# Minibinder design against an Oxalobacteraceae papain-like cysteine protease family protein

Target sequence, possibly a single domain of the protein: MSSMILPFEMAPQQGGLLCWAAVAVSLRRFYRKQESIDQIAFARSLLGANCNQVCQPLRALNHAGLRYREHSGPIPLADIEQQLMSGHPVLIAARYFIGWHLLVLHGIGHGTQMMIADSLHGPSRASYADLTAAYREHYLWSHTYCLAPAGDDE

Starting binder sequence: SDELFAKLNPSEKKRYKKIAKKMKKHRKYKSMSPEFQKVVRDRLYDLVKSGQVDPKNFDEYMKA

Co-folded model of the target and the binder:
């Protein structure tokens, strides 16, 4: 398979603990291109005025109107490829020394190079093998989030 | 991080200093690049500022 890159754009996080807000509003914009959501207003509507806090990924995604499933650990490369071919970015939560950070996989290039969107560190690329070992040396892939299939409600 | 530390009030500075002292003793912290140590210190600033960590709960927070 040659390269595949979804037209996903990541908003820079507007607070040190706000990767979840940046990710959620960026995914909402990706799926609903006519609906722009201000990141701070989004975070405040969920957590109140002191919104630069940690928030669980599924809670933030639900608040954005997006239903996701959580998977423990990395998922197989083939499953990531299937999600991207179906038009869906894949979320990763990665733990590090003092917490966790969210990334969005939005494309695959030659040699299985993952296209990574990161609201704190900016865009990057890494092979699947490198990403499962560590992201930027210090982040360890702990959970994967995929958009829930349309039929899950019934 | 000196600029962020200056923005803390006295109580926050006290909590930050206690936690940072514990943090800097960890082998994992010592093995980080200087650039990533800054990422970690900036996150500690935000965690202290938001009230999500203090010296009493830091060890438990490190496991989360």
């Amino acid at each position: 398979m040659s390269s595949m890159i979804l037209p996903f754009e990541m908003a820079p996080q507007q607070g040190g603990l706000l990767c979840w807000a940046a990710v959620a509003v960026s995914l909402r914009r990706f799926y609903r291109k006519q609906e722009s959501i201000d990141q701070i207003a989004f975070a405040r509507s969920l957590l109140g005025a002191n919104c630069n806090q940690v928030c669980q990924p599924l809670r933030a995604l639900n608040h954005a109107g997006l239903r996701y499933r959580e998977h423990s650990g990395p998922i197989p490369l083939a499953d990531i490829e299937q999600q991207l071919m179906s038009g869906h970015p894949v979320l990763i939560a990665a733990r590090y020394f003092i917490g966790w950070h969210l990334l969005v996989l939005h494309g695959i290039g030659h040699g299985t190079q993952m296209m990574i969107a990161d609201s704190l560190h900016g865009p990057s690329r890494a092979s699947y093998a490198d990403l499962t070992a560590a992201y930027r040396e210090h982040y360890l892939w702990s959970h994967t989030y995929c958009l829930a299939p349309a039929g899950d409600d019934e | 991080s000196d600029e962020l530390f200056a923005k803390l009030n006295p109580s926050e500075k006290k909590r930050y200093k206690k936690i940072a002292k514990k943090m800097k003793k960890h082998r994992k912290y010592k093995s980080m690049s200087p650039e990533f140590q800054k990422v970690v210190r900036d996150r500690l600033y935000d965690l202290v500022k938001s009230g999500q960590v203090d010296p009493k709960n830091f060890d438990e927070y490190m496991k989360a």

All structures and binding outcomes here were computed predictions rather than measurements.

## Design 1: Q52T

Binder loop residue Q52 packed against target Q53 and V54 and hydrogen-bonded to the V54 backbone. When Q52T was put into the binder, predicted affinity rose, and this became the running best.

The shorter threonine made no lasting contact. Binder R43 gave up its hydrogen bonds to target Y96 and the I98 backbone, instead packing against G16 and bonding to its backbone. These contacts did not clearly explain the gain.

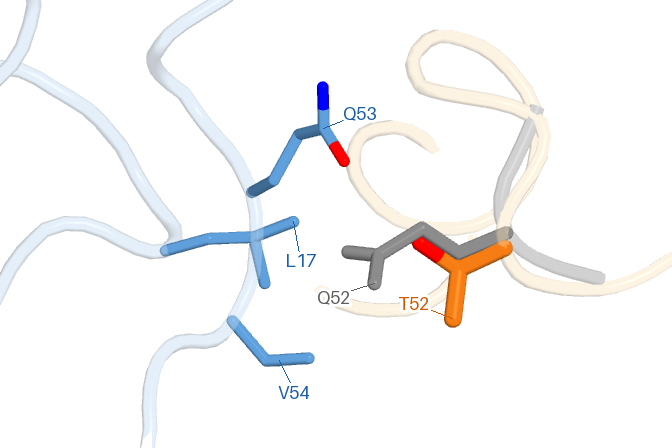
Q52T near target L17, Q53 and V54, with the old side chain gray, the new one orange and target residues blue. These views use one predicted model apiece and draw its polar contacts as dashes; the discussion ignores those that don't recur across predictions.

## Design 2: Y61R

Y61, in binder helix 5, packed against target I98 and hydrogen-bonded to its backbone. Variant Y61R gave a predicted affinity loss against the running best and was dropped.

Arginine kept the hydrogen bond but not the packing. The aromatic ring probably covered the nonpolar isoleucine better than a flexible, charged side chain could.

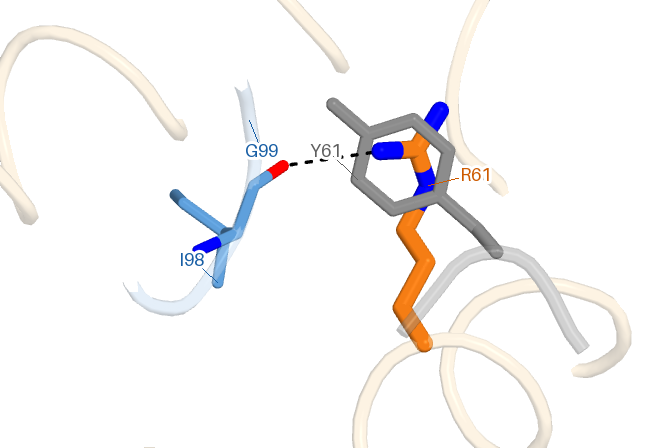
Y61R near target I98 and G99, with the old binder laid onto the new pose.

## Design 3: S33T

Binder loop residue S33 only grazed target H138. Carrying S33T, the binder was predicted to attach about as firmly as the running best, so serine stayed.

Threonine brushed target E137 and H138. It preserved the hydroxyl, and its extra methyl group apparently added little at this edge of the interface.

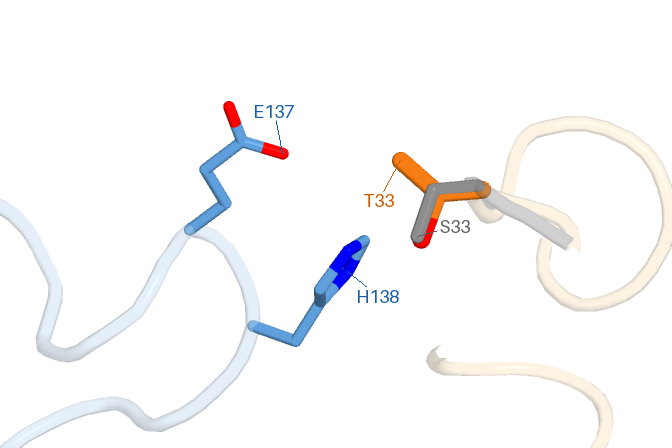
S33T beside target E137 and H138.

## Design 4: L47A

L47, in binder helix 4, lay against target L17 and I98. With L47A in the binder, predicted affinity fell far below the running best.

Alanine hardly reached L17 and missed I98, which also lost its packing with binder M62. Binder R43 left target G16. New hydrogen bonds, from binder D46 to the G16 backbone and from the binder S50 backbone to target N50, did not compensate. Leucine probably filled a hydrophobic gap too wide for a methyl group.

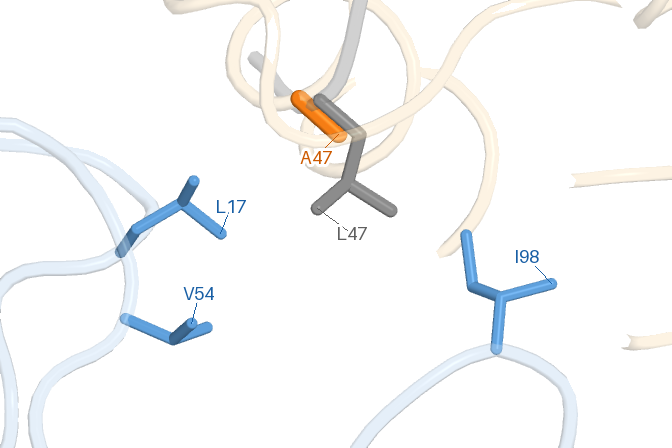
L47A with target L17, V54 and I98.

## Design 5: F36L

F36, in binder helix 4, packed against target Y96, H138 and Y139. The F36L variant showed a large loss in predicted affinity and was discarded.

Leucine packed only against H138. Binder R43 moved from target G16 to a hydrogen bond with Y96, and binder D46 also lost its G16 packing. Hydrophobicity alone seemed insufficient here, probably because a broad, flat ring was needed to reach the tyrosines as well.

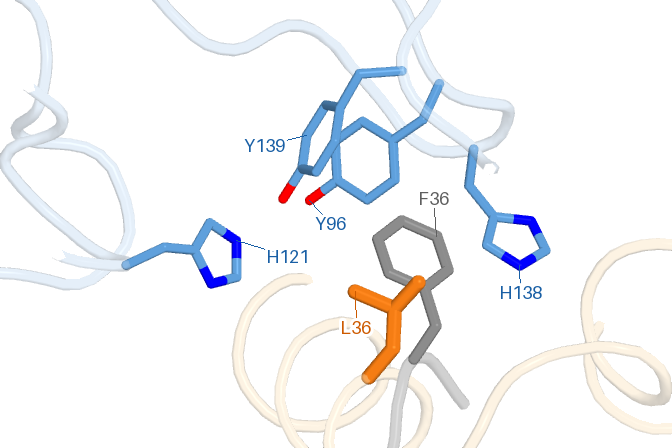
F36L among target Y96, H121, H138 and Y139.

## Design 6: F36T

The same binder phenylalanine, seated against target Y96, H138 and Y139, was next changed to threonine. Carrying F36T, the binder was expected to attach far less firmly than the running best.

The small, polar side chain merely skimmed Y96 and H138, likely leaving the aromatic patch poorly covered. Binder V39 gained packing against target H121, but binder R43 lost G16 and binder Y61 lost its bond to the target I98 backbone.

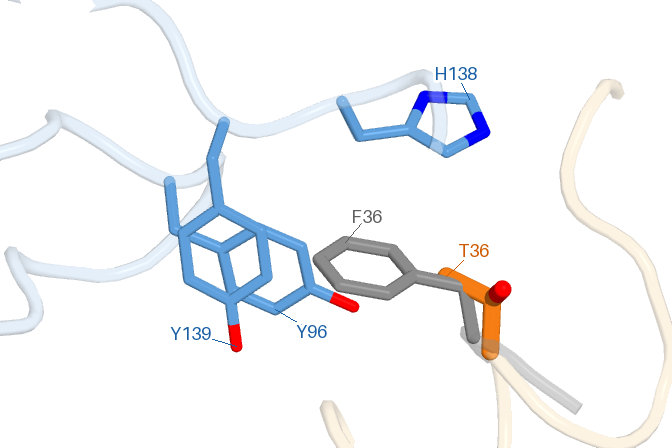
F36T facing target Y96, H138 and Y139.

## Design 7: V40L

V40, in binder helix 4, sat against target Y96, F97 and I98. When V40L was introduced, predicted affinity fell, and valine was retained.

Leucine touched the same residues, but its surroundings changed. Binder Y29 lost target F97, and binder L44 and M62 lost I98, although binder M23 gained it. The extra bulk may have wedged apart a pocket that already fitted closely.

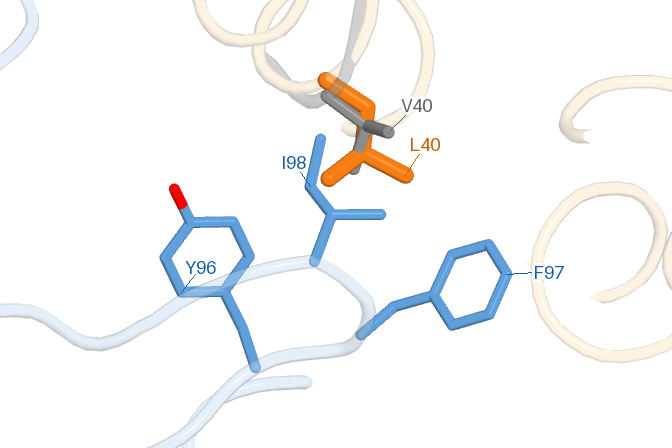
V40L against target Y96, F97 and I98.

## Design 8: L47M

Binder L47, which bridged target L17 and I98, was replaced with methionine. This variant brought a predicted affinity loss relative to the running best.

Methionine held on to L17 but not I98. Binder R43 and D46 lost their contacts with target G16, and R43 bonded to target Y96. The loss was milder than with alanine, suggesting that nonpolar bulk helped, while leucine's branched shape best reached both partners.

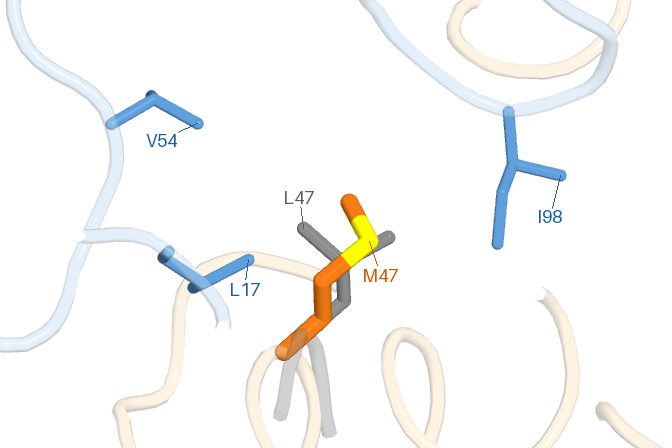
L47M with target L17, V54 and I98.

## Design 9: S33V

Binder S33, in light contact with target H138, was changed to valine. With S33V, the binder was predicted to attach less firmly, and the running best stood.

Valine brushed target E137 and H138 much as threonine had, while binder R43 traded target G16 for hydrogen bonds to Y96 and the W100 backbone. Since the similarly shaped threonine was tolerated, the hydroxyl may have mattered, perhaps for solvation or for capping the following helix.

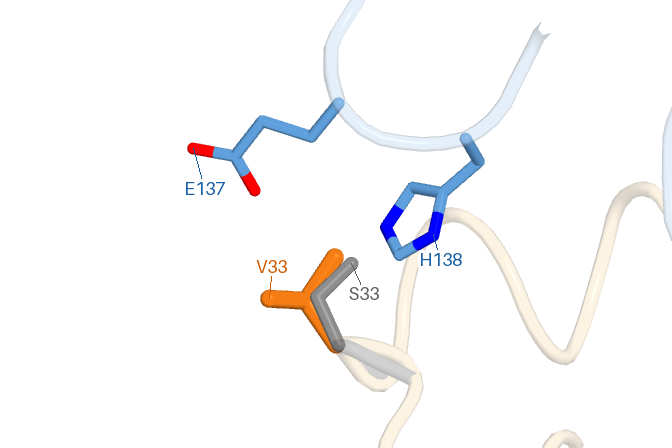
S33V beside target E137 and H138.

## Design 10: F36V

Valine took the place of binder F36, the ring against target Y96, H138 and Y139. Once F36V was in the binder, predicted affinity dropped far below the running best.

Only the H138 packing survived. Binder R43 stopped packing against target G16 and bonded to Y96. Leucine, threonine and valine had each lost the packing against both tyrosines, which suggested that this site needed phenylalanine's size and aromatic face.

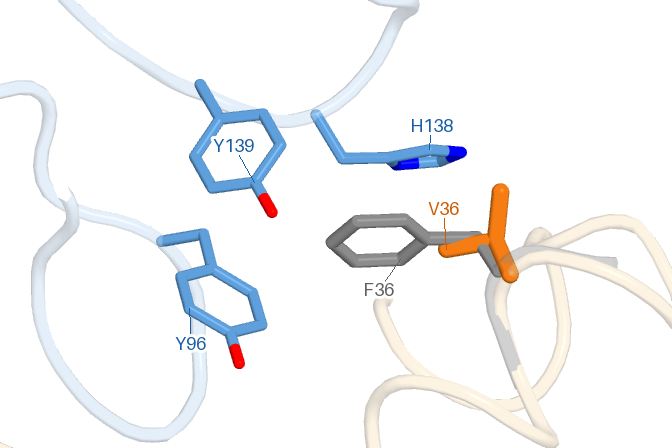
F36V facing target Y96, H138 and Y139.

## Design 11: F58L

F58, in binder helix 5, rested against target I98. Variant F58L produced a predicted affinity loss and was set aside.

Leucine had no persistent target contact, and binder Y61 lost its bond to the I98 backbone. Binder R43 switched from target G16 to a bond with Y96, and binder V39 gained packing against H121. The larger ring probably helped enclose I98 and position the neighbouring Y61.

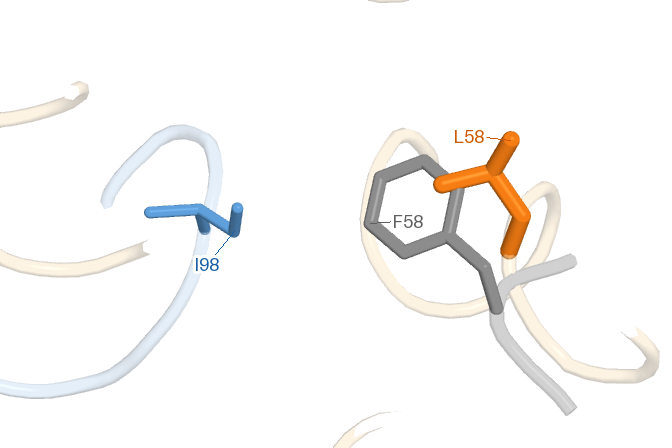
F58L near target I98.

## Design 12: V39L

V39, in binder helix 4, made only glancing contact with target H121 and Y139. Carrying V39L, the binder was predicted to attach more firmly, and the new running best held both Q52T and V39L.

Leucine's contacts were still light but extended to target Y96 and L120. The binder M62 backbone also gained a hydrogen bond to target R95. The longer side chain plausibly filled spare room along this largely nonpolar surface.

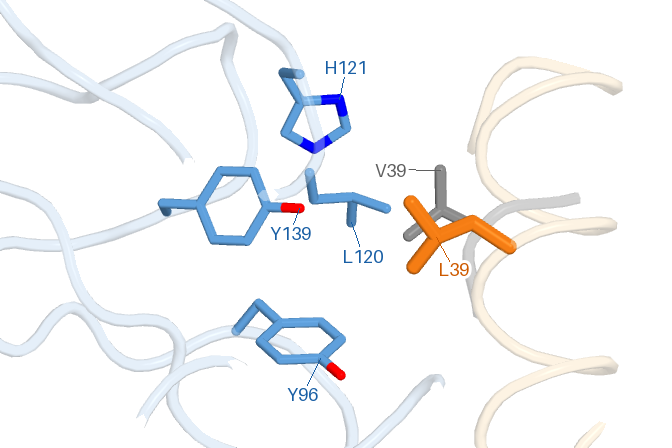
V39L among target Y96, L120, H121 and Y139.

## Design 13: M23Q

M23, in binder helix 2, packed against target F97. When M23Q went into the binder, predicted affinity fell sharply from the running best.

Glutamine still packed against F97, so the contacts alone did not explain the drop. One possibility was that burying a polar amide beside the ring cost more than burying methionine's nonpolar thioether.

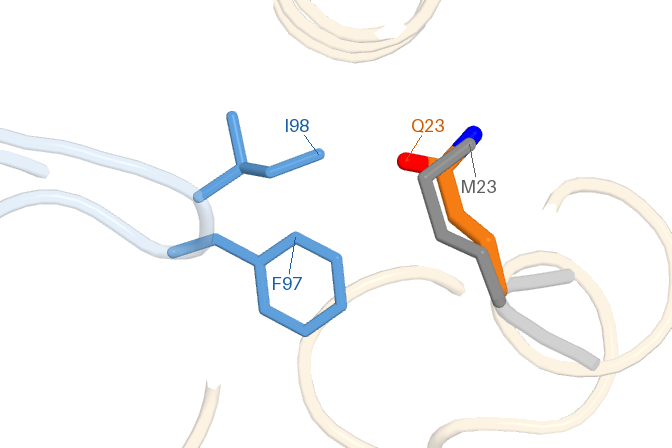
M23Q next to target F97 and I98.

## Design 14: D46E

D46, in binder helix 4, packed against target L17 and hydrogen-bonded to target N52. The D46E variant registered a loss in predicted affinity and was not kept.

Glutamate preserved both interactions and added packing against target G16, while binder R43 lost its packing against I98. With the charge unchanged, the longer, more flexible side chain may have made the N52 bond at a greater cost.

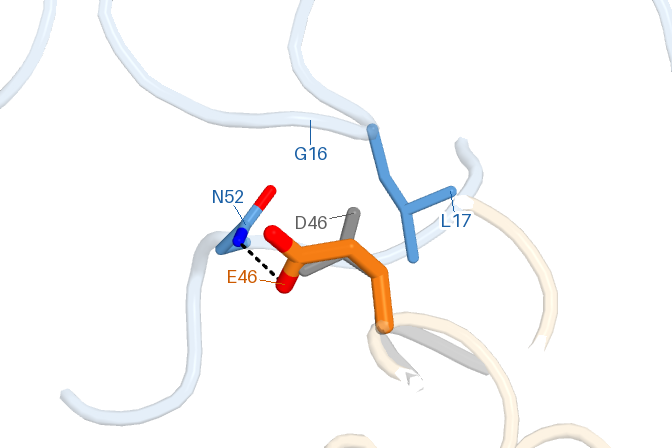
D46E with target G16, L17 and N52.

## Design 15: D46A

Binder D46, the partner of target L17 and N52, was next shortened to alanine. Bearing D46A, the binder was expected to attach much less firmly than the running best.

Alanine still packed against L17 but could not bond to N52. Binder R43 lost target G16 and binder M62 lost its bond to R95, although binder F58 gained packing against I98. Together with the milder glutamate result, this suggested that the carboxylate mattered most and that aspartate placed it best.

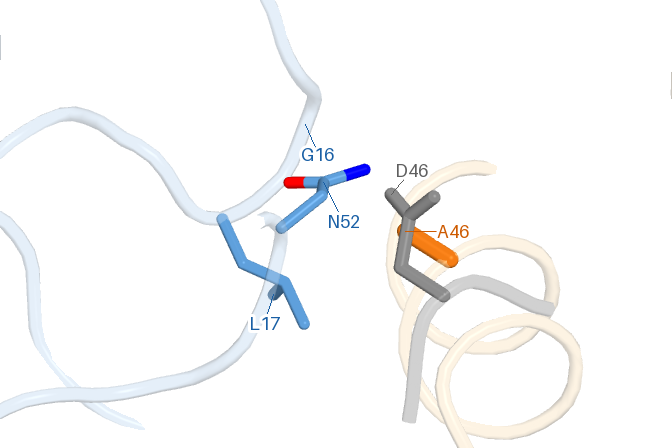
D46A with target G16, L17 and N52.

## Design 16: L39A

Binder L39 lightly touched target Y96, L120, H121 and Y139. When L39A was made, predicted affinity fell steeply, so leucine remained.

Alanine kept no stable target contact. Binder S50 lost target Q53, and binder M62 lost its bond to R95. Binder R43 exchanged G16 packing for L17 packing and bonds to Y96 and the W100 backbone. Leucine had now outperformed both smaller residues, so its reach probably mattered even though each contact was light.

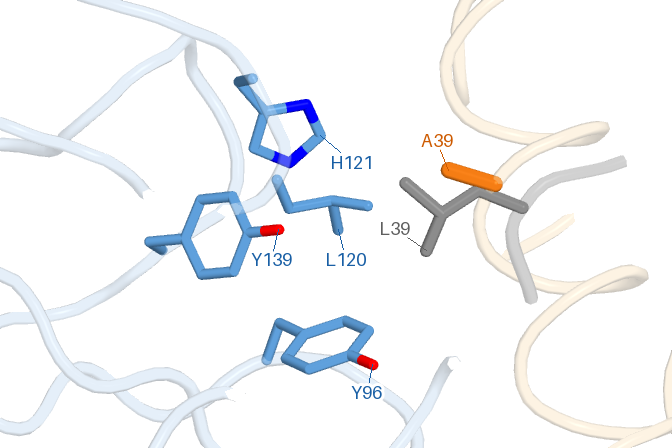
L39A near target Y96, L120, H121 and Y139.

## Design 17: S50A

S50, in binder helix 4, packed against target Q53. Variant S50A was roughly at parity with the running best in predicted affinity and was not carried forward.

Alanine kept the Q53 contact, and binder L39 settled more closely against target Y96. The serine hydroxyl appeared dispensable, with either small side chain sufficing.

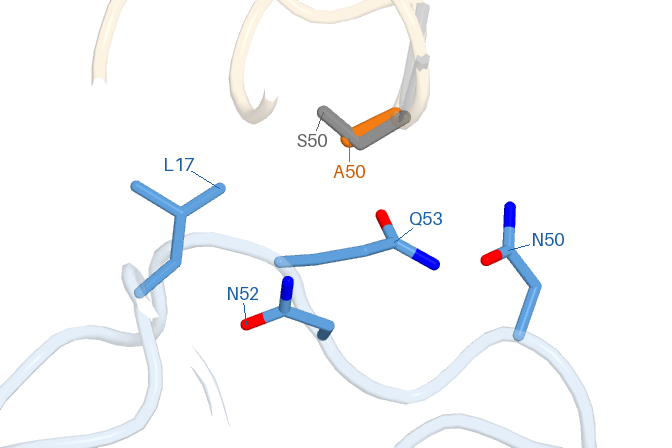
S50A near target L17, N50, N52 and Q53.

## Design 18: T52Q

Binder T52 now just brushed target Q53 and V54, and T52Q restored the starting residue alongside L39. Carrying T52Q, the binder was predicted to attach less firmly, so threonine stayed.

Glutamine recovered its packing against both residues and its bond to the V54 backbone. Threonine was thus preferred in both backgrounds despite touching the target less. The contacts did not explain this, although an effect on the binder loop's shape was possible.

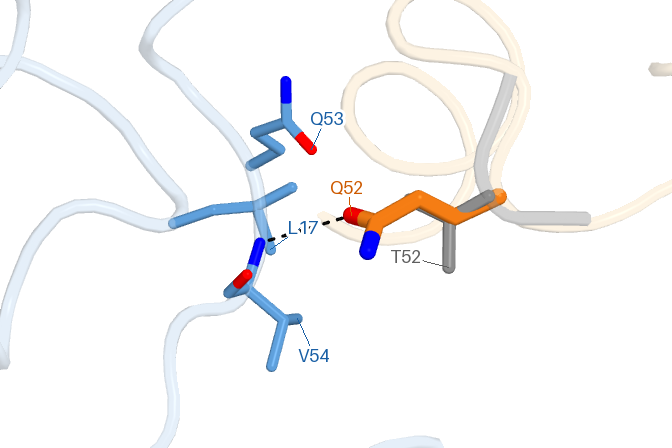
T52Q near target L17, Q53 and V54.

## Design 19: A64K

A64, the binder's C-terminal residue, made faint contact with target R95 and W100. With A64K in place, predicted affinity held about level, and the running best was unchanged.

Lysine packed against W100, but a contact made by a probably mobile chain end seemed to be worth little.

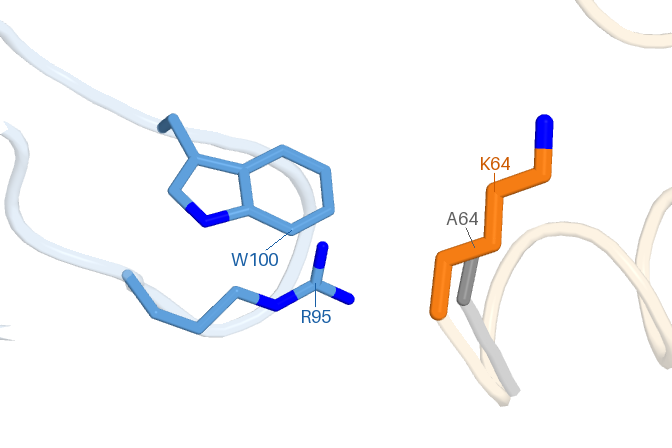
A64K beside target R95 and W100.

## The best design and what the target wants

The best binder was design 12, carrying Q52T and V39L. Its interface was modelled with confidence, and its predicted binding was far better than that of the start.

Final binder sequence: SDELFAKLNPSEKKRYKKIAKKMKKHRKYKSMSPEFQKLVRDRLYDLVKSGTVDPKNFDEYMKA

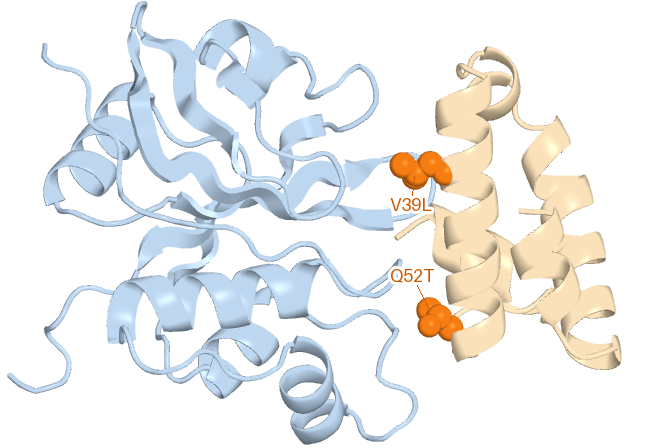
The final complex, with the target pale blue, the binder pale orange and side chains that differ from the start as orange spheres.

The predictions favored a close, largely hydrophobic enclosure around the target's F97 and I98 loop. Binder M23, H26, K28, Y29, M32, V40 and M62 surrounded F97, while V40, R43, L44, L47 and Y61 covered I98. Among the positions tested, the preferences were nonpolar methionine at 23, compact valine at 40, leucine at 47 to span target L17 and I98, and aromatic rings at 58 and 61.

The target patch of Y96, H138 and Y139 favored phenylalanine at binder position 36, with leucine at 39 reaching toward L120 and H121. On the polar side, the predictions favored aspartate at binder 46 to bond with target N52, threonine at binder 52, and serine or threonine at 33. Binder R43 bonded to the target G16 backbone in the best design, but it often changed partners and was never replaced, so its contribution remained uncertain. Binder positions 50 and 64 tolerated the replacements tried.

The changes to avoid were shrinking binder residues 36, 39, 46 or 47, enlarging 40, and putting glutamine at 23 or arginine at 61. Extra contacts at the rim were no guarantee of better predicted binding.